# Side-chain replacements in a minibinder against 6-carboxy-5,6,7,8-tetrahydropterin synthase

The target was 6-carboxy-5,6,7,8-tetrahydropterin synthase from Exiguobacterium, and the binder was a helical design of 64 residues.

Target sequence: MKNAPFLAPTSVEAKQDGSLIYCKHRVQIVKEVTFDAAHHLFDYDGKCRALHGHTYKLQMGISGFLDNRGMTLDFGDLKAIFKEELEPYLDHRYLNESLPYMNTTAENMCYWIFEQLAKHLPDERDVRVEFVKLYETPTSYAEFRREWLVD

Starting binder sequence: NIEEELLEVLEELMELYPEHYKEIKVAKKIFKRFVETGDKKDKKEAVKLMEFLIEFFEEEEKKQ

Predicted starting complex, target first:
């Protein structure tokens, strides 16, 4: 058996229901995307508000128990959620208009992104948003983490 | 036509003010989107941004 040329996997046994479960623990994945946007800040000498353009880098941390393919969430599905539900408000947008109910700081945007992801993730295998990290510059970011939702 | 003229003005501003290239680049894309879609939401966004840009660059000219 050990040296047979037709060796099947010997350390893993498929279950009768057709699932192959190796890891039974929660696993986090992270997907990184970028988007470009402009906004103005209240830079008050009382007259001028400067327009600022940024290339944001967004990291989306998602955890859950694995599906039958061994995935927390398909990276392509996570990318699709971003492109369908968040990107229309973020990429190449004037954020003061696309996100009109907030001062568009990295902090507020980070939390808004967390909320939108949480609303649109599939309701299965306890899939959930663990964190959002939003880089406003290559060296400056805001982060919101799921554990901070507690009072 | 007016759409082509505005895009040319934005291109010139990008060259004149390289320190503002990111915000002008975003503005170009926003305007192109409005021209392409004609969507009411895209129009509002583009108009609001153009109002701000006019004000901003008028102030920049005064500093010369």
């Amino acid at each position: 058996m050990k040296n047979a040329p037709f060796l099947a996997p010997t350390s893993v046994e498929a279950k009768q229901d057709g699932s192959l479960i190796y890891c039974k623990h929660r696993v986090q994945i992270v997907k990184e995307v970028t988007f470009d946007a402009a906004h103005h800040l209240f830079d008050y000498d009382g007259k001028c508000r400067a327009l600022h353009g940024h290339t944001y880098k967004l990291q989306m941390g998602i955890s859950g128990f694995l599906d039958n393919r061994g995935m927390t969430l398909d990276f392509g599905d996570l990318k699709a959620i971003f492109k369908e539900e968040l990107e229309p408000y973020l990429d190449h947008r004037y954020l003061n208009e696309s996100l009109p109910y907030m001062n568009t700081t990295a902090e507020n945007m980070c939390y808004w992104i967390f909320e939108q992801l949480a609303k649109h993730l599939p309701d299965e295998r306890d899939v959930r948003v663990e964190f959002v990290k939003l880089y406003e510059t290559p060296t400056s970011y805001a982060e919101f983490r799921r554990e901070w939702l507690v009072d | 036509n007016i759409e082509e003229e505005l895009l040319e003005v934005l291109e010139e501003l990008m060259e004149l003010y390289p320190e503002h290239y990111k915000e002008i680049k975003v503005a170009k894309k926003i305007f192109k989107r409005f021209v392409e879609t004609g969507d009411k939401k895209d129009k509002k966004e583009a108009v609001k941004l153009m109002e701000f840009l006019i004000e901003f660059f008028e102030e920049e000219e005064k500093k010369q």

The site on the target included strand residues D36 to A38 and H52 to T55, loop residues A50, L51 and D91 to Y94, and helical residues E97 and S98. The binder faced it with helices 2 and 3. All structures and binding outcomes were computed, and none was measured experimentally. Each mutant was made from and compared with the current lead, initially the starting design.

## 1. K44R and E45L

Replacing K44 with arginine and E45 with leucine in helix 3 gave a poorer predicted binder. K44 had formed a salt bridge with target E97, while E45 had paired with target R93 and hydrogen-bonded to the backbone of Y94. The mutant could not be placed reliably on the target. Arginine preserves the positive charge, so the loss of the E45 carboxylate was the likelier cause, although the replacements were not separated.

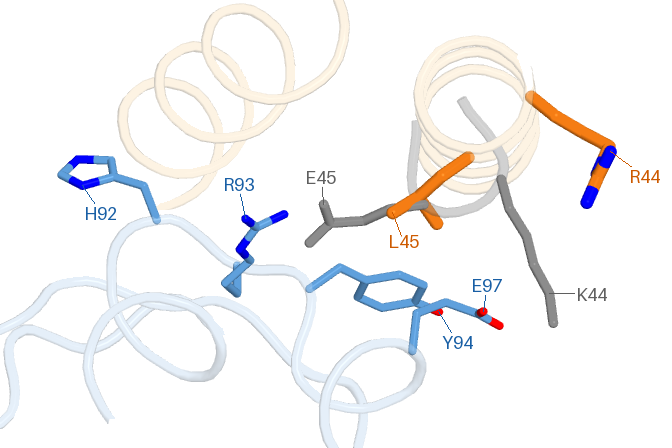
E45L and K44R near target R93, Y94 and E97, with the mutant overlaid on the earlier pose (old side chains gray, new ones orange, target residues blue). Each close-up shows one of several predicted models, with close polar atoms joined by dashes; only those that persist from model to model count as bonds in the text.

## 2. E23L

E23L, in helix 2, produced a far better predicted binder and became the current lead. The glutamate had lain against target L51 and H52 and hydrogen-bonded to the G53 backbone. Leucine retained only the L51 contact, while binder F56 gained a contact with L51 and binder F52 left target A50. A nonpolar neighbour probably suited L51 better than a partly buried charge, even at the cost of a hydrogen bond.

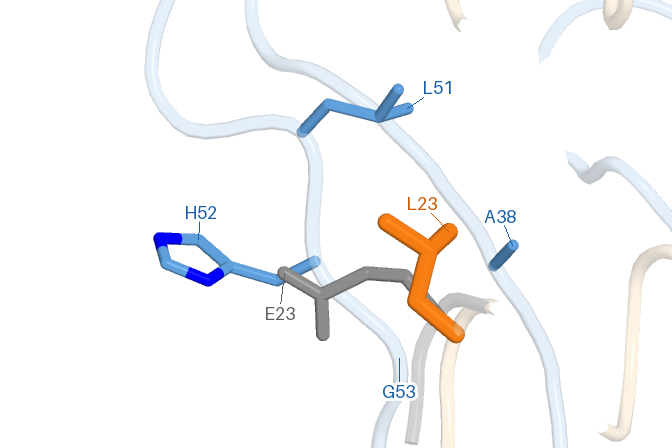
E23L beside target A38, L51, H52 and G53.

## 3. K22L, V26I and K40E

The mutant combining K22L and V26I in helix 2 with K40E in helix 3 was a better predicted binder, and all three were carried forward. L22 stayed against target D36, G53 and H54, giving up the lysine's salt bridge with D36 and hydrogen bond to T55. I26 met the same target residues as valine (D36, A37, A38 and H92), perhaps filling the space more fully. Position 40 had no lasting target contact in either form. No single replacement could be credited.

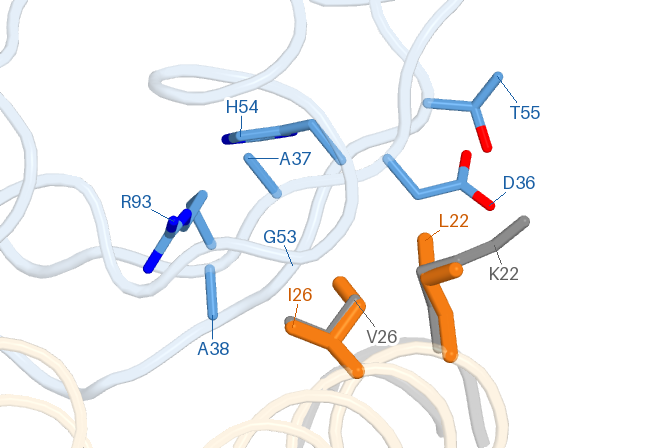
V26I and K22L against target D36 to A38 and G53 to T55.

## 4. L53Y

With L53Y in helix 3, the design became a far poorer predicted binder. Both side chains touched target L51, and binder F52 now reached it too, so the contacts did not explain the decline. The larger, rigid ring may have fitted badly in a space suited to leucine.

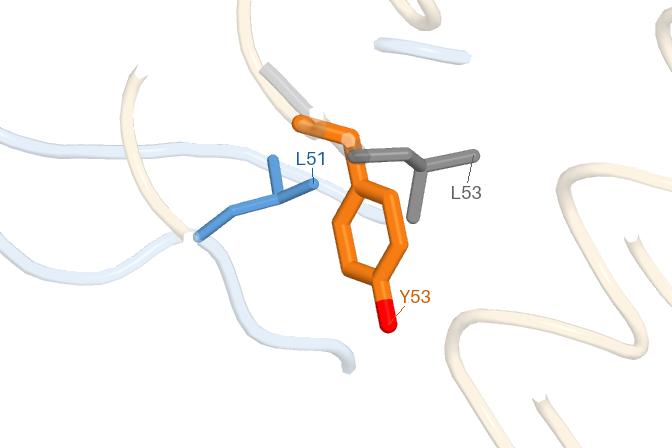
L53Y next to target L51.

## 5. K25S

K25S, in helix 2, left predicted binding essentially unchanged and was not retained. The lysine's salt bridge with target D36 disappeared, and serine only grazed target H92. That ion pair apparently contributed little, as is common for exposed charges.

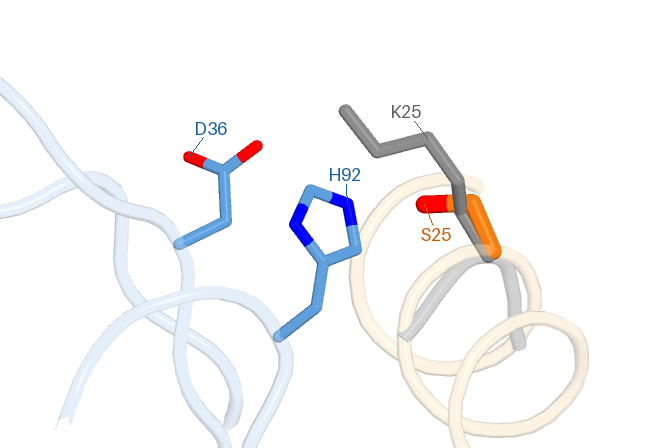
K25S near target D36 and H92.

## 6. L23R, E45M and L53M

Introducing L23R, E45M and L53M together yielded a far poorer predicted binder. No dependable binding arrangement emerged. In the current lead, L23 and L53 both touched target L51, and E45 engaged target R93 and Y94. Arginine returned a charge to position 23, and methionine at 45 could not form a salt bridge. Either was a plausible cause, and a cost from L53M could not be excluded.

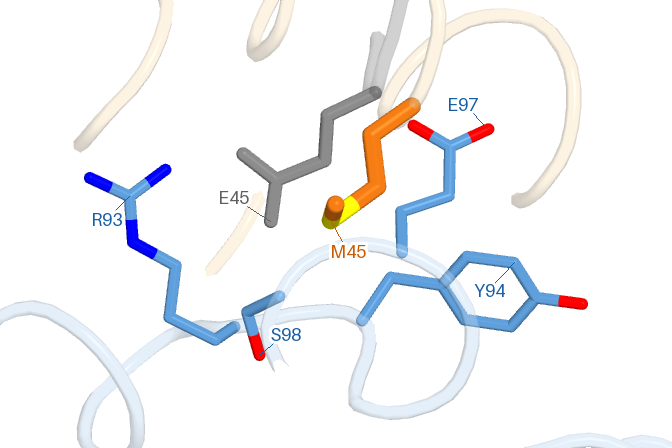
E45M beside target R93, Y94, E97 and S98.

## 7. I26T and K44Y

The pair I26T and K44Y made a far poorer predicted binder. T26 still touched target A37, A38 and H92, but both it and binder L22 lost contact with D36. Y44 rested on target E97 without the former salt bridge. A smaller, polar residue may have covered the strand less well, but its effect could not be separated from that of the lost charge.

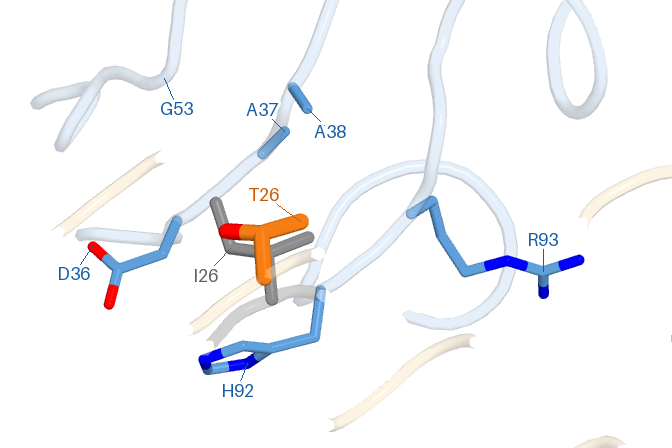
I26T facing target D36, A37, A38 and H92.

## 8. L22A, L23A and F52H

A far poorer predicted binder resulted from L22A and L23A in helix 2 with F52H in helix 3. A22 kept target G53 but no longer reached D36 or H54, while A23 still touched L51 and H52. H52 of the binder retained target H40 and exchanged C48 for L51. The salt bridges from binder K25 and K44 also vanished. Shortening both leucines probably reduced the buried nonpolar surface, though the histidine may have contributed.

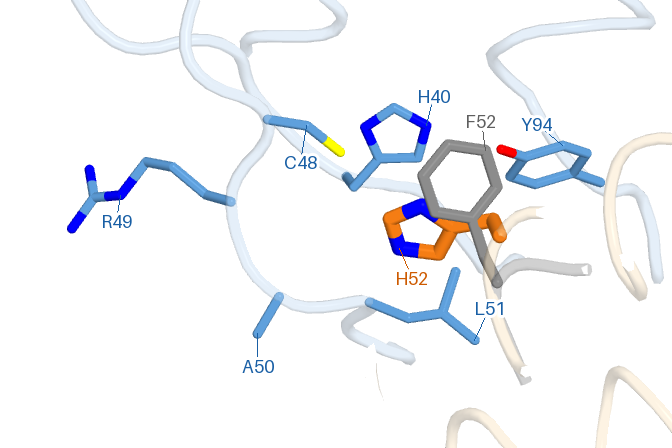
F52H near target H40, C48 and L51.

## 9. L22K, L23K and K41I

The replacements L22K, L23K and K41I also gave a far poorer predicted binder. Its position on the target was uncertain. The leucines had covered target D36 and L51 to H54, whereas K41 in helix 3 had only brushed Y89. Since earlier leads had tolerated K22, the new charge at position 23 was the stronger suspect.

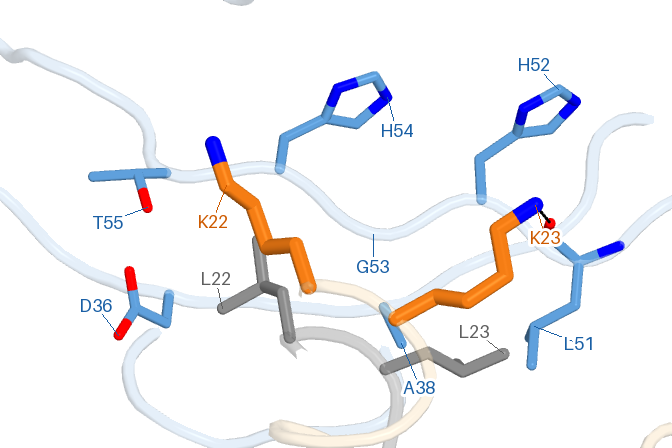
L22K and L23K beside target D36 and L51 to T55.

## 10. K29Y, K48N and F52E

Combining K29Y in helix 2 with K48N and F52E in helix 3 gave neither a better nor a poorer predicted binder, and the current lead was kept. Y29 lay against target H92 as the lysine had, and N48 added a hydrogen bond to its existing contact with target E97. E52 kept target H40 but lost C48, and binder K25 gained a hydrogen bond to H92. Unless opposing effects cancelled, position 52 did not need an aromatic ring.

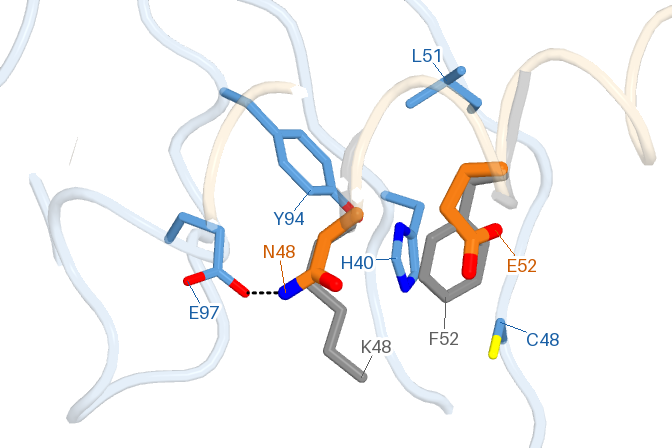
F52E and K48N near target H40, C48 and E97.

## 11. I30F and F52A

I30F in helix 2, together with F52A, gave a better predicted binder that became the current lead. I30 had touched target H92, R93 and Y94, whereas F30 rested on R93 alone, possibly through a cation–π interaction. A52 touched target L51 instead of H40 and C48. Binder K25 hydrogen-bonded to target H92, K29 paired with D91, and R33 bonded to the D91 backbone, although R33 lost its packing on R93 and binder L49 left L51. The two replacements may jointly have seated helix 2 more favorably on the loop.

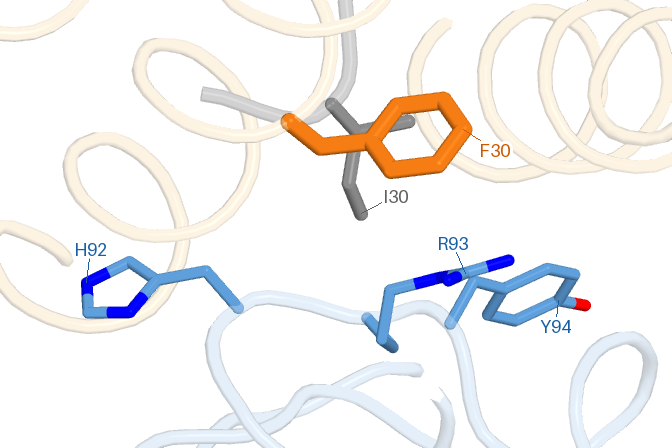
I30F against target H92, R93 and Y94.

## 12. I26L and E45W

The I26L and E45W mutant was a far poorer predicted binder. L26 touched the same target residues as isoleucine. W45 lay against target R93, Y94 and E97 and hydrogen-bonded to E97, but the R93 salt bridge and Y94 backbone bond were gone. So were the new polar links from binder K25, K29 and R33. Tryptophan probably could not substitute for the carboxylate, though the altered branching at position 26 may also have mattered.

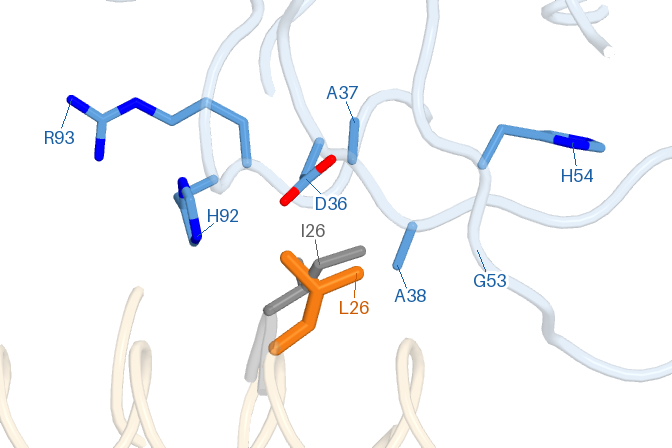
I26L facing target D36, A37, A38 and H92.

## 13. F30L and L53F

Exchanging residue types through F30L and L53F produced a far poorer predicted binder. L30 only skimmed target H92, R93 and Y94, and F53 scarcely reached L51. Binder K29 and R33 lost their links to target D91. New contacts from binder L23 to target A38 and G53, and a salt bridge from K48 to E97, did not compensate. As with L53Y, a ring at position 53 may have disturbed the fit.

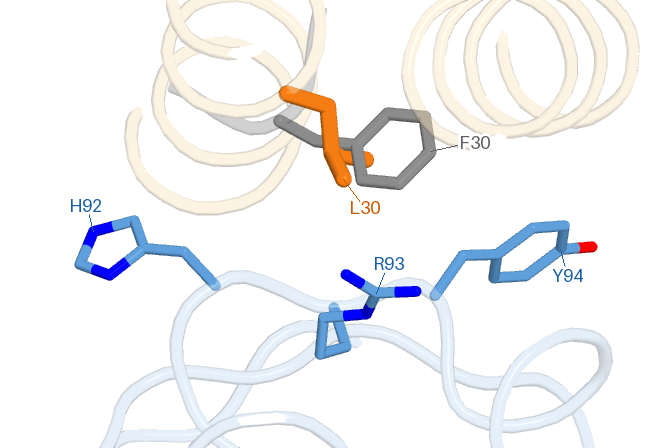
F30L near target H92, R93 and Y94.

## 14. K29Q

Predicted binding was about the same with K29Q, which was not adopted. Glutamine remained against target H92 but could not maintain the salt bridge with D91. This ion pair therefore seemed dispensable, and was unlikely to account for the gain in mutant 11.

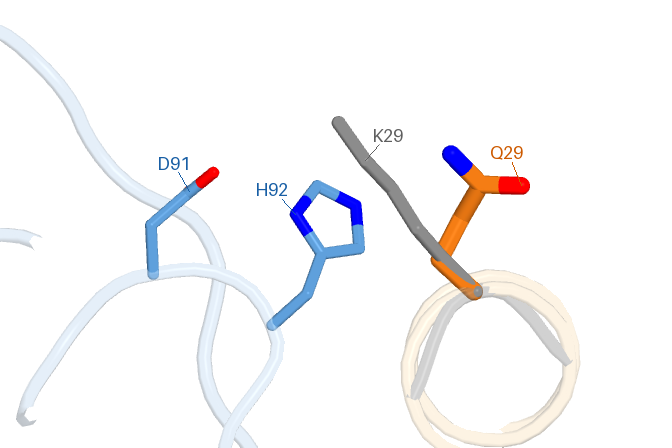
K29Q beside target D91 and H92.

## 15. K29Y, R33Q and A52S

K29Y, R33Q and A52S together made a far poorer predicted binder. The model found no trustworthy placement for it. In the current lead, R33 in helix 2 hydrogen-bonded to the backbone of target D91 and H92, despite lying near the like-charged R93, and A52 touched target L51. Position 29 had already tolerated tyrosine and glutamine, so suspicion fell on the shorter side chain at 33 or the added hydroxyl at 52.

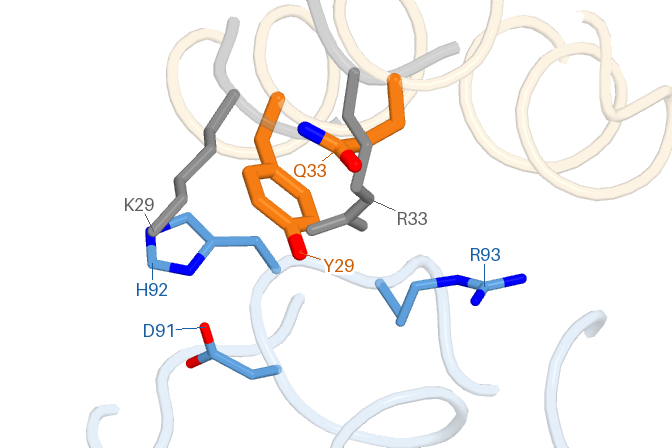
K29Y and R33Q near target D91, H92 and R93, with the mutant overlaid on the earlier pose.

## 16. F30L

On its own, F30L gave a poorer predicted binder. Leucine touched target Y94 as well as R93, and binder L49 regained target L51, while K29 lost its salt bridge with D91. Because that bridge had appeared dispensable, the result suggested that a flat ring suited R93 better than an aliphatic chain. The decline was smaller than in mutant 13, implying an additional cost there from L53F.

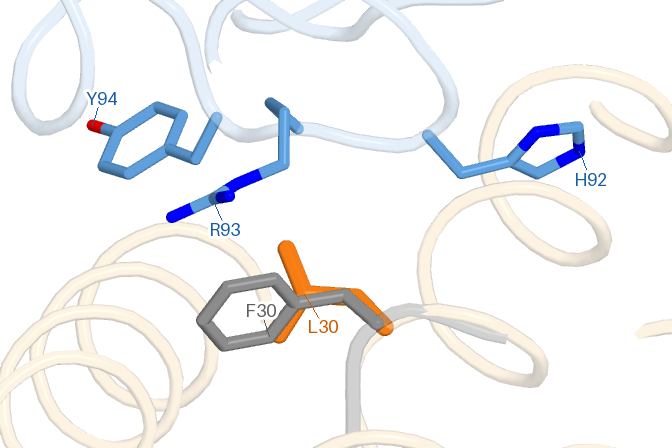
F30L against target H92, R93 and Y94.

## Final design and interface preferences

The best design was mutant 11, carrying K22L, E23L, V26I, I30F, K40E and F52A. It was a far better predicted binder than the starting design, and its interface was modelled with confidence.

Final binder sequence: NIEEELLEVLEELMELYPEHYLLIKIAKKFFKRFVETGDEKDKKEAVKLMEALIEFFEEEEKKQ

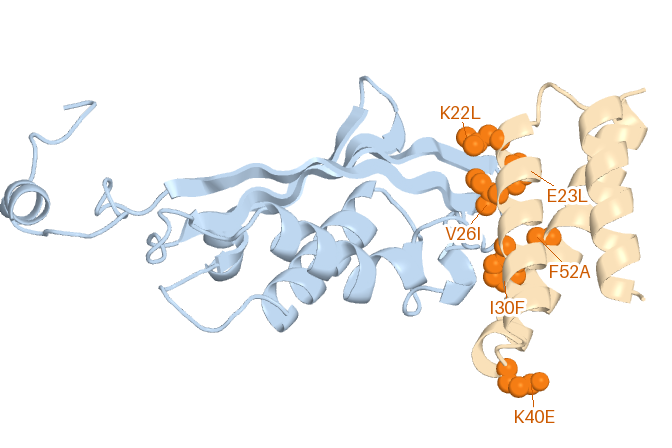
The final complex, with the target in pale blue, the binder in pale orange and side chains that differ from the start as orange spheres.

The predictions favored aliphatic side chains around target L51 and the nearby strands. The clearest evidence was for leucine over glutamate at binder position 23 and leucine over tyrosine at 53. L22 and I26 against the strands, and a small alanine at 52, were supported only in combinations.

At the target's D91 to Y94 loop, the predictions favored phenylalanine over leucine at binder position 30, facing R93. They also supported keeping E45, which engaged R93 and the Y94 backbone, and more tentatively R33. Every mutant lacking either was a poorer predicted binder, though each carried other replacements. The salt bridges from binder K25 and K29 appeared optional. The features to avoid, on these predictions, were a charge at position 23, an aromatic ring at 53 and a nonpolar side chain in place of the carboxylate at 45.